# Fitting a minibinder to the disulfide oxidoreductase YuzD

This site on YuzD, a putative disulfide oxidoreductase from Sporolactobacillaceae, poses a mixed chemical problem. A tryptophan and a proline offer some nonpolar surface, but around them lie acidic side chains, basic side chains and loops with exposed backbone. Covering polar groups strips away their water, so a binder generally has to offer something in return.

Target sequence: MRLTVYGADVPCPSCIHSPSSIETMEWLDAAIKRKFPNAPIEVQYVDIYHPLTEEDHYFTEKILKDEYFYPLVVASGQVIAEGDPRLKTIFQFLSEQGVAKAE

Starting minibinder, 78 residues: GEEEVIKEIIKLGKENGEELPANGDIAYNKEKNGLPVNVRLKKNGEVKAFIYKEEEDLPPIVIRDVKEILEVLKKFLQ

Modelled complex:
Amino acid sequence: MRLTVYGADVPCPSCIHSPSSIETMEWLDAAIKRKFPNAPIEVQYVDIYHPLTEEDHYFTEKILKDEYFYPLVVASGQVIAEGDPRLKTIFQFLSEQGVAKAE
Amino acid sequence: GEEEVIKEIIKLGKENGEELPANGDIAYNKEKNGLPVNVRLKKNGEVKAFIYKEEEDLPPIVIRDVKEILEVLKKFLQ
């Protein structure tokens, strides 16, 4: 299973300890590996200005049109979080997909 | 230098039951003393720490200075 985080890396001088979009991806990757250590879950980042696939073009266009807010998390063609991804939401989705938790 | 600090971060991860990342990115990913700390070492040499509590359901605190990361790890692992 693959989770894709769409975002933009905009400088924020007042956000010293807040995550950027790519850091949101990195944090989600670390948290998922911790919660589901035996599951083959891949987390990737796509810059909204540099889409690669047809799916990337679809979601990044919607972000650029203000129809979705980045950081946008997509898995299995489905938006599972936007703007402020929450671990509870992500973990609930993964559990519903049958992913085994840490023992 | 920073290389020495990074080596100490990796050593602390190993001493606390973390294997070095097989795929390169995570030096420490374990909850200790009730507060999870995740340290990510990227192949390009970037090191970051994410501090969060799953039960609070909040964004993490991100720490990017390797000396600060080491001090945080020492506090959580003592």
């Amino acid at each position: 299973m693959r989770l894709t985080v769409y975002g933009a890396d905009v400088p924020c001088p007042s956000c010293i300890h807040s995550p950027s979009s790519i850091e949101t991806m990195e944090w989600l990757d670390a948290a998922i590996k911790r919660k589901f250590p035996n599951a083959p879950i891949e987390v990737q980042y796509v810059d909204i200005y540099h889409p690669l696939t047809e799916e990337d073009h679809y979601f990044t266009e919607k972000i650029l049109k203000d129809e979705y807010f980045y950081p946008l998390v997509v898995a299995s063609g489905q938006v599972i979080a936007e703007g402020d991804p929450r671990l509870k939401t992500i973990f609930q989705f993964l559990s519903e997909q049958g992913v085994a938790k840490a023992e | 230098g920073e290389e020495e600090v990074i080596k100490e971060i990796i050593k602390l991860g190993k001493e606390n039951g973390e294997e070095l990342p097989a795929n390169g990115d995570i030096a420490y990913n374990k909850e200790k003393n009730g507060l999870p700390v995740n340290v990510r070492l990227k192949k390009n040499g970037e090191v970051k720490a994410f501090i969060y509590k799953e039960e609070e359901d909040l964004p993490p605190i991100v720490i990017r200075d390797v000396k600060e990361i080491l001090e945080v790890l020492k506090k959580f692992l003592q």

All structures and effects here come from comparing computed models, not from measurement. The binder meets the target with its four strands and nearby loops. Each mutant is built on the best design so far, the incumbent, and compared with it. Residues belong to the binder unless marked as the target's.

## K48N

With K48N, predicted binding is essentially unchanged. Lys48 in strand 3 lies against target Glu23 and forms salt bridges with target Glu23 and Glu26, whereas Asn48 only hydrogen bonds to the latter. That bond, perhaps helped by new loop contacts from Asp57, Leu58 and Pro59, seems to make up for the charge. The incumbent keeps its lysine.

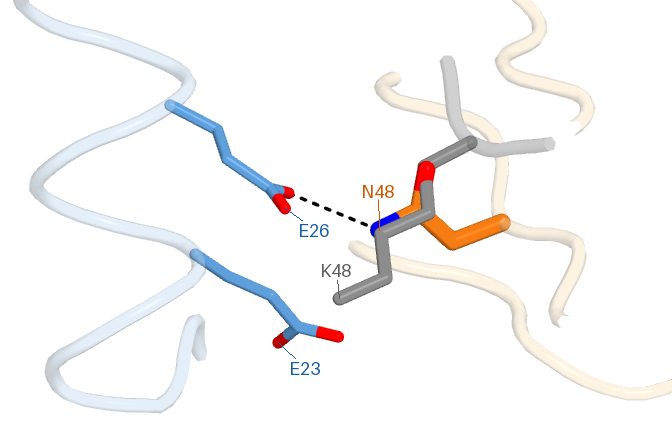
K48N beside target Glu23 and Glu26, with the old side chain gray, the new one orange and target residues blue. These views use one predicted model apiece and draw its polar contacts as dashes; a bond that most other predictions lack is treated as absent in the text.

## P60M/R64W

The modelled interface deteriorates sharply with P60M/R64W. In the incumbent, loop residue Pro60 rests on target Pro19 and Trp27, while Arg64 pairs with target Glu23 and hydrogen bonds to the backbone of target Ile16 and Ser18. The mutant cannot be placed reliably, and losing either the rigid ring or the charge could be responsible.

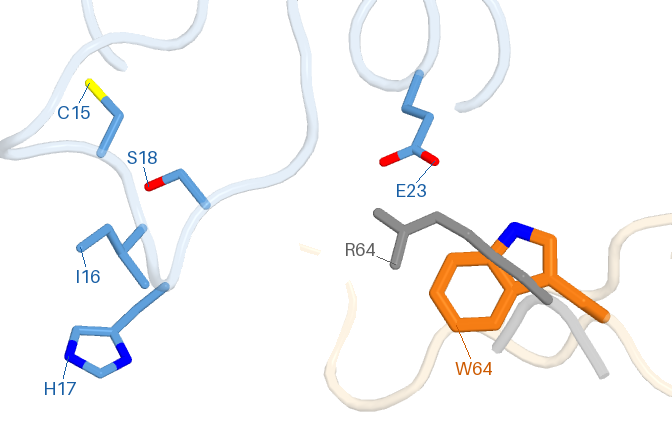
R64W with target residues Cys15 to Ser18 and Glu23.

## R40Q/Y52D/R64K

R40Q/Y52D/R64K leaves predicted binding about level and is not kept. In strand 2, Gln40 retains a hydrogen bond to the backbone of target Glu26 but loses the salt bridge to target Asp29. In strand 3, Asp52 trades tyrosine's nonpolar contacts for a hydrogen bond to target Trp27. Lys64 gives up the backbone bonds yet still pairs with target Glu23, suggesting that charge is the more important feature there.

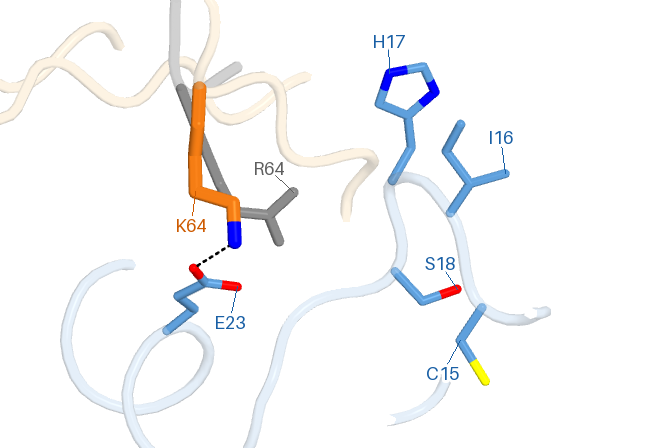
R64K near target Ile16, Ser18 and Glu23.

## V62N/E68L

The V62N/E68L mutant is predicted to bind much more weakly, with no dependable bound arrangement. Val62 in strand 4 pairs its backbone with target His17 and covers target Pro19, a nonpolar ring that probably suits asparagine poorly. Glu68 in helix 2 only grazes target His17, though its replacement may also contribute.

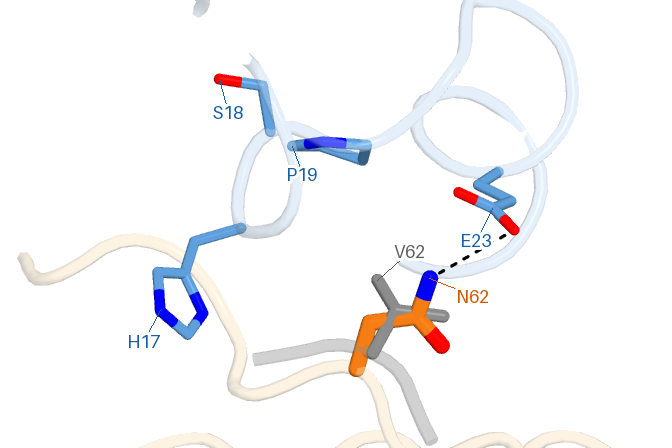
V62N against target His17, Ser18, Pro19 and Glu23.

## D57P

D57P is predicted to diminish binding greatly. Loop residue Asp57 forms a salt bridge with target Arg86, bonds to it through its own backbone, and hydrogen bonds to the backbone of target Leu87 and Lys88. Proline has neither a carboxylate nor a backbone NH, and it restricts the loop's shape, any of which could explain why no convincing complex emerges.

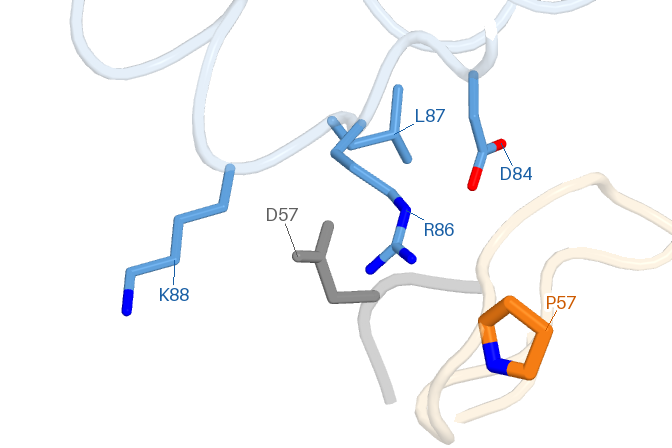
D57P laid onto the earlier design's pose, near target Asp84, Arg86, Leu87 and Lys88.

## N29Q/Y52I/P60W

Predicted binding is far weaker for N29Q/Y52I/P60W, and the binder's placement becomes uncertain. Asn29 in strand 1 normally bonds to the backbone of target Ala30, while Tyr52 and Pro60 both touch target Trp27. Reshaping two neighbours of that ring may spoil the fit, but no single substitution can be blamed.

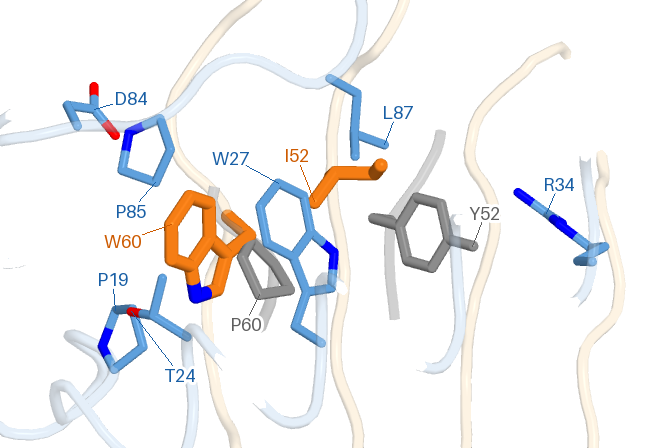
Y52I/P60W amid target residues including Pro19, Trp27 and Leu87.

## P21D/P59L/V62M

P21D/P59L/V62M is predicted to bind more tightly and becomes the incumbent. Met62 preserves the backbone pairing with target His17 and extends valine's packing on target Pro19 to target His17, Ser18 and Glu23. In the preceding loop, Leu59 settles against target Asp84, which proline only brushes. Loop position 21 has no consistent contact before or after. Fuller packing is a plausible cause, although the substitutions are not separated.

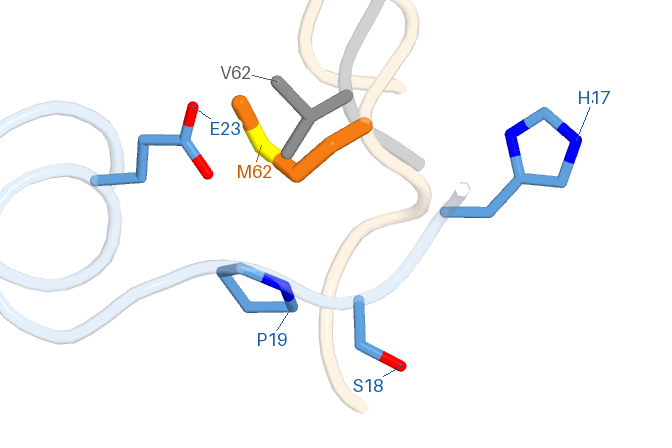
V62M alongside target His17, Ser18, Pro19 and Glu23.

## A27I/D57W

With A27I/D57W, the modelled interface deteriorates badly, leaving no trustworthy arrangement. Ala27 in strand 1 hardly reaches target Arg34, whereas Asp57 nestles against target Arg86 and Lys88. A bulky indole may fit that basic loop poorly, though a cost from isoleucine cannot be excluded.

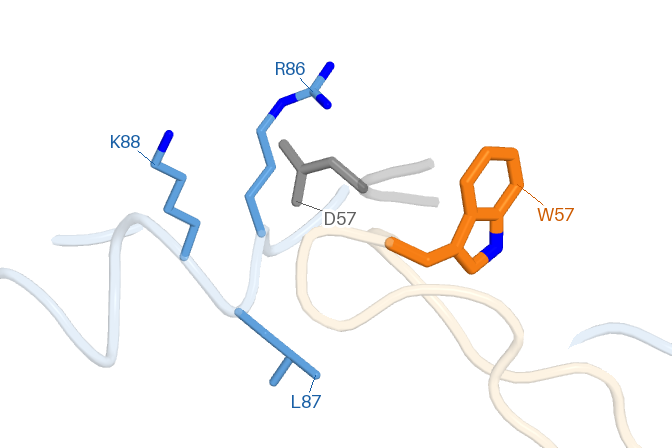
D57W beside target Arg86, Leu87 and Lys88.

## M62F

M62F alone makes predicted binding much weaker. Phe62 keeps the backbone pairing with target His17 and newly reaches target Trp27, but loses another hydrogen bond to that histidine and the packing against target His17 and Ser18. A rigid ring apparently follows this loop less well than flexible methionine.

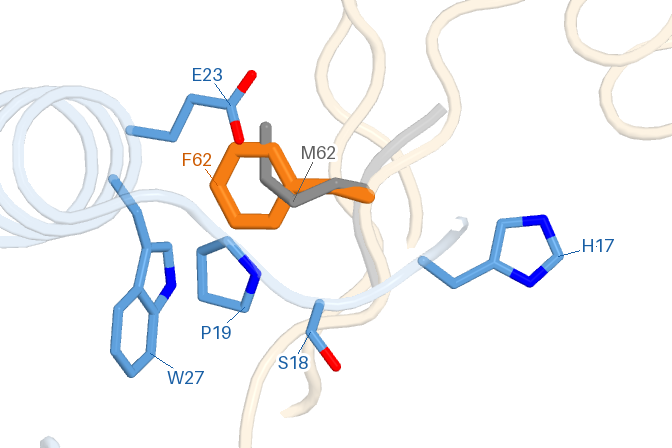
M62F among target His17, Ser18, Pro19, Glu23 and Trp27.

## P36V/E71K

P36V/E71K is predicted to boost binding, and both substitutions are carried forward. Val36 in strand 2 leans on target Arg34, which proline scarcely meets, and Glu54 regains contacts with target Lys35 and Phe91. Valine suits a strand and can cover the nonpolar part of an arginine. Position 71 in helix 2 has no lasting contact either way, but its charge reversal could help indirectly.

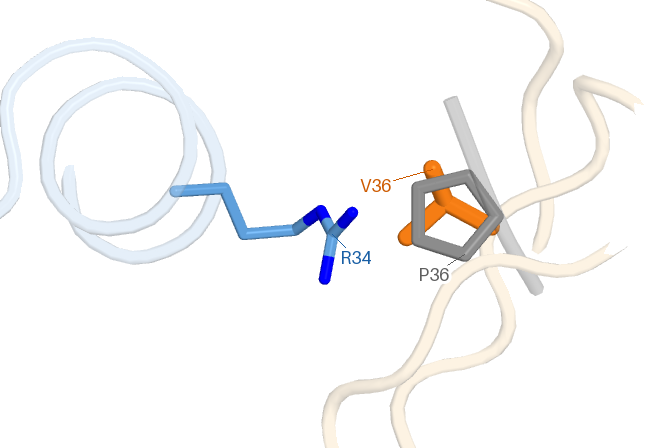
P36V next to target Arg34.

## L35I/K42Y/K43E

Predicted binding holds steady with L35I/K42Y/K43E, so the incumbent stays. In strand 2, Tyr42 replaces a salt bridge to target Glu26 with a hydrogen bond and packing, while positions 35 and 43 make no regular contact. As with K48N, this glutamate seems to accept a neutral hydrogen bond donor.

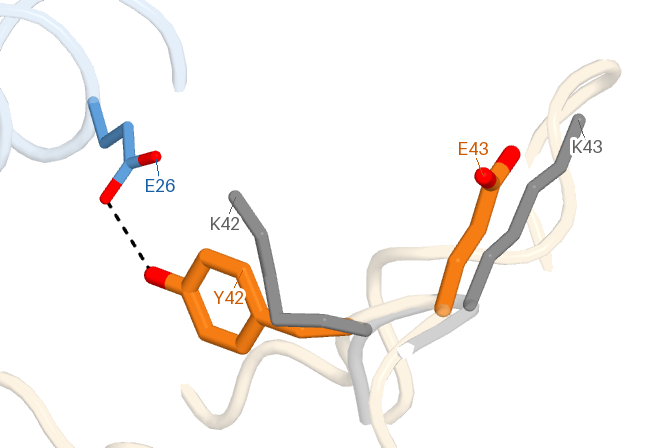
K42Y/K43E with target Glu26.

## E54Q/E68L

For E54Q/E68L, predicted binding is far weaker and the complex is poorly defined. Loop residue Glu54 lies against target Lys35 and Phe91 and forms a salt bridge with the lysine. Glutamine keeps the shape without the charge, a tempting explanation. However, E68L now appears in two much poorer mutants and remains a suspect.

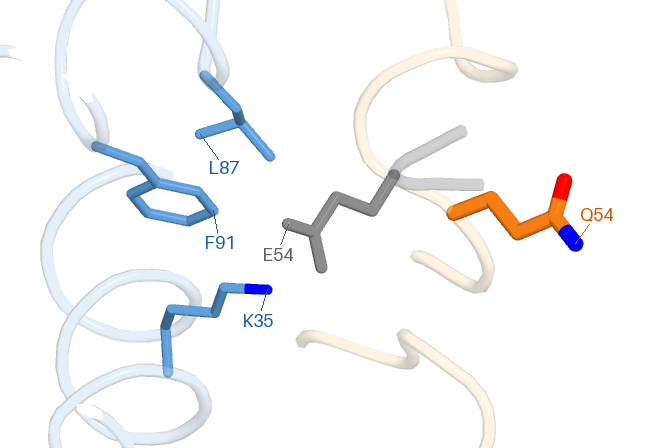
E54Q superimposed on the earlier design's pose, near target Lys35, Leu87 and Phe91.

## E54V

E54V by itself is predicted to diminish binding severely, and no reliable placement results. Short, branched valine cannot form the salt bridge to target Lys35 and may not reach target Phe91. Position 54 therefore matters in its own right, probably through both charge and length.

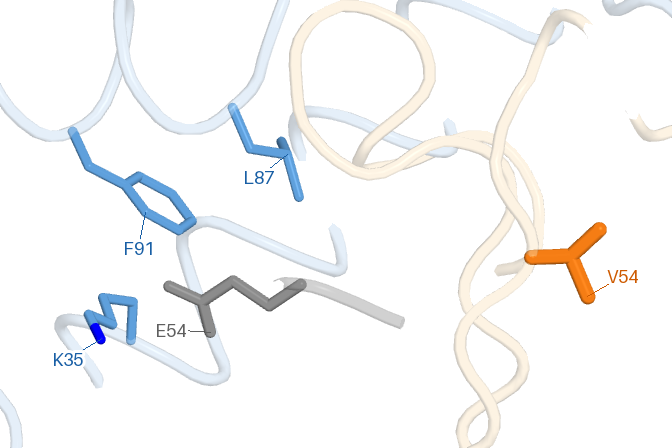
E54V laid onto the earlier design's pose, with target Lys35, Leu87 and Phe91.

## Y52F/M62R

The modelled interface deteriorates greatly with Y52F/M62R, to the point that its geometry is uncertain. Phenylalanine retains the ring that Tyr52 sets against target Trp27 and Leu87. Arg62 seems the likelier culprit, since it puts a large charged group where methionine fits closely along the target loop, but it is not tested alone.

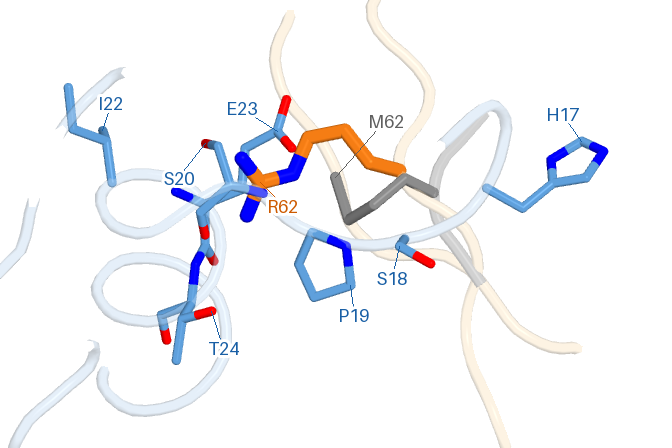
M62R overlaid on the earlier design's pose, near target residues including His17, Pro19 and Glu23.

## N29P/M62V

N29P/M62V makes little difference to predicted binding and is not adopted. Pro29 loses a backbone hydrogen bond to target Arg34. Val62 keeps both hydrogen bonds to target His17, though its packing shrinks to target Pro19. Gains elsewhere, including a salt bridge from Arg40 to target Asp29, may compensate. This cautions against crediting methionine alone for the earlier improvement.

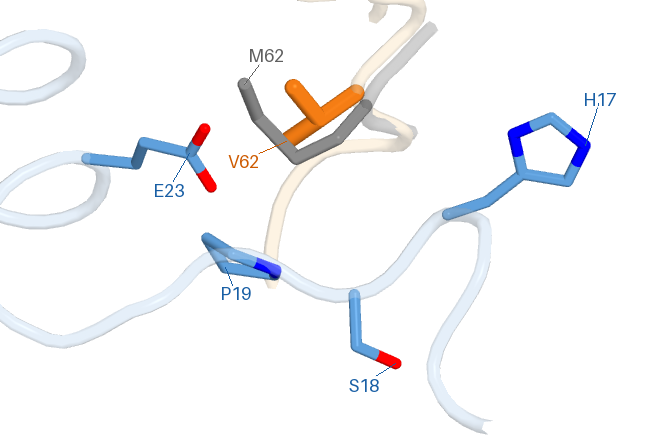
M62V facing target His17, Ser18, Pro19 and Glu23.

## R64F

The R64F mutant is predicted to bind far more weakly. Phe64 touches target Glu23 but supplies neither the salt bridge nor the bonds to the backbone of target Ile16 and Ser18. Nearby, Ile61 and Met62 also lose some packing. Since the lysine-containing mutant manages without those backbone bonds, lost charge is the simplest reading.

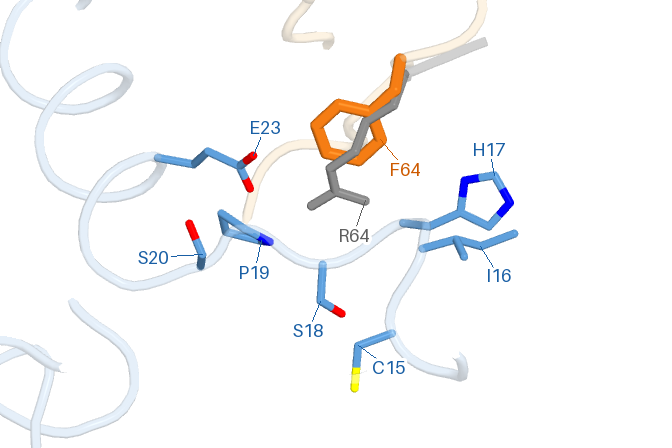
R64F beside target residues Cys15 to Ser20 and Glu23.

## N38A

The modelled interface improves with N38A, which joins the incumbent. Both asparagine and alanine at this strand 2 position only skim target Ala30, so the direct contact does not explain it. Elsewhere, Ile26 now meets target Ala30, and Arg40 recovers its bonds to target Asp29 and the backbone of target Glu26. A smaller side chain may let its neighbours settle.

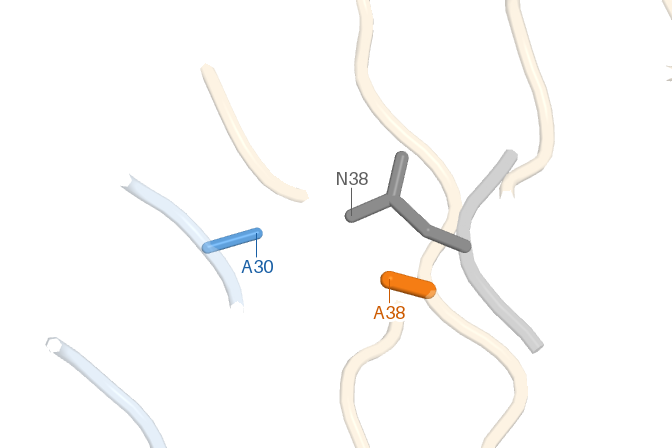
N38A opposite target Ala30.

## I26V/N29P/K42Y

Predicted binding is much weaker with I26V/N29P/K42Y. Loop residue Val26 loses isoleucine's hold on target Ala30 and Lys33, and Pro29 loses asparagine's contacts with target Ala30 and Arg34. Tyr42 again hydrogen bonds to target Glu26. N29P and K42Y each appear in an earlier neutral mutant, which points toward I26V, though the combination or the changed background could be responsible.

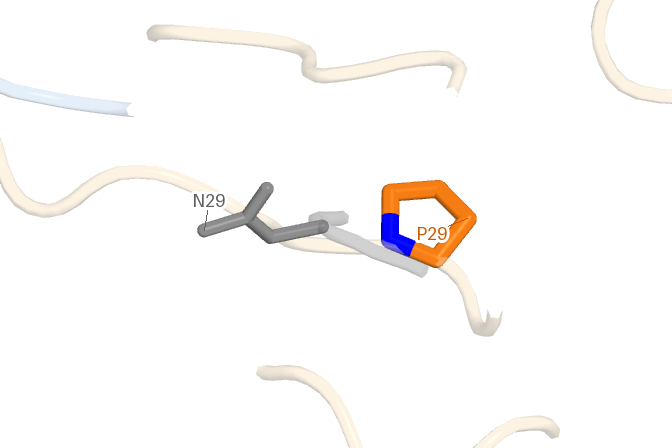
N29P with the old binder laid onto the new pose and no target residue close enough to draw.

## E55Q/R64L

E55Q/R64L is predicted to diminish binding heavily, giving no credible complex. Loop residue Glu55 bonds to target Lys88 through its backbone, which glutamine could also do. Leucine cannot reproduce Arg64's pairing with target Glu23 or its hydrogen bonds, so it is the more probable cause, consistent with R64F.

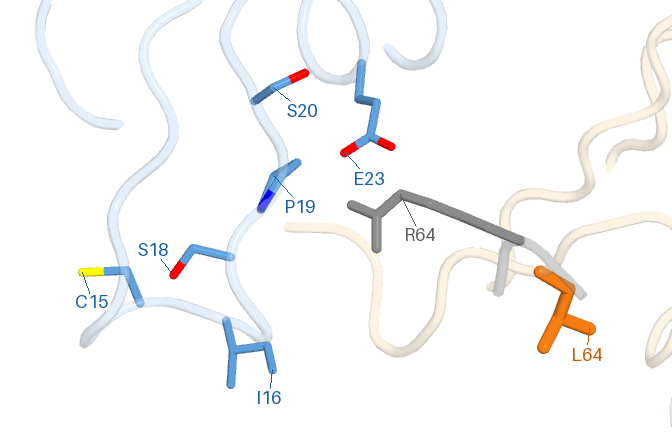
R64L near target residues including Ile16, Ser18 and Glu23.

## What this target wants from a binder

The best design carries P21D/P36V/N38A/P59L/V62M/E71K. Its predicted binding is far stronger than the starting design's, and its interface is modelled with confidence.

Final sequence: GEEEVIKEIIKLGKENGEELDANGDIAYNKEKNGLVVAVRLKKNGEVKAFIYKEEEDLLPIMIRDVKEILKVLKKFLQ

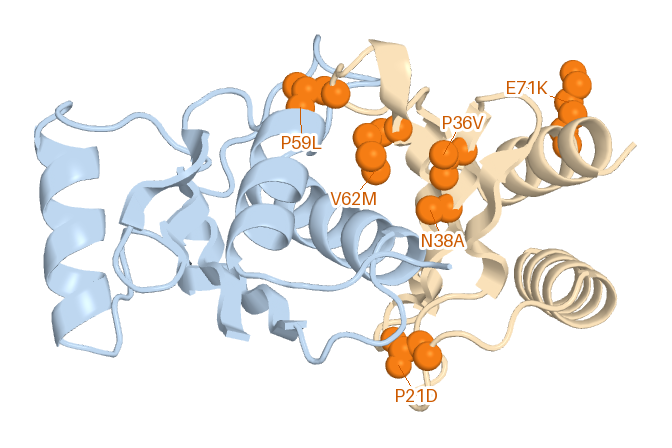
The whole final complex, with the target pale blue, the binder pale orange and side chains that differ from the start as orange spheres.

The predictions favor a nonpolar centre, with Phe50, Tyr52, Leu59 and Pro60 around target Trp27, although one neutral mutant carries aspartate at 52. Position 62 pairs its backbone with target His17 and does best with methionine or valine over target Pro19. Along the target helix, the favored arrangement has Ile26 against target Ala30 and Lys33, Asn29 and Val36 against target Arg34, and a small residue at 38.

Around that centre, the models prefer a positive side chain at 64 for target Glu23, glutamate at 54 for target Lys35, and aspartate at 57 against target Arg86 to Lys88. The charges at 40, 42 and 48 appear more negotiable when a hydrogen bond remains.

The clearest things to avoid, each predicted to be costly alone, are valine at 54, proline at 57 and phenylalanine at 62 or 64. Combined substitutions also cast doubt on bulky residues at 57 or 60, polar residues at 62, other hydrophobic residues at 64 and leucine at 68.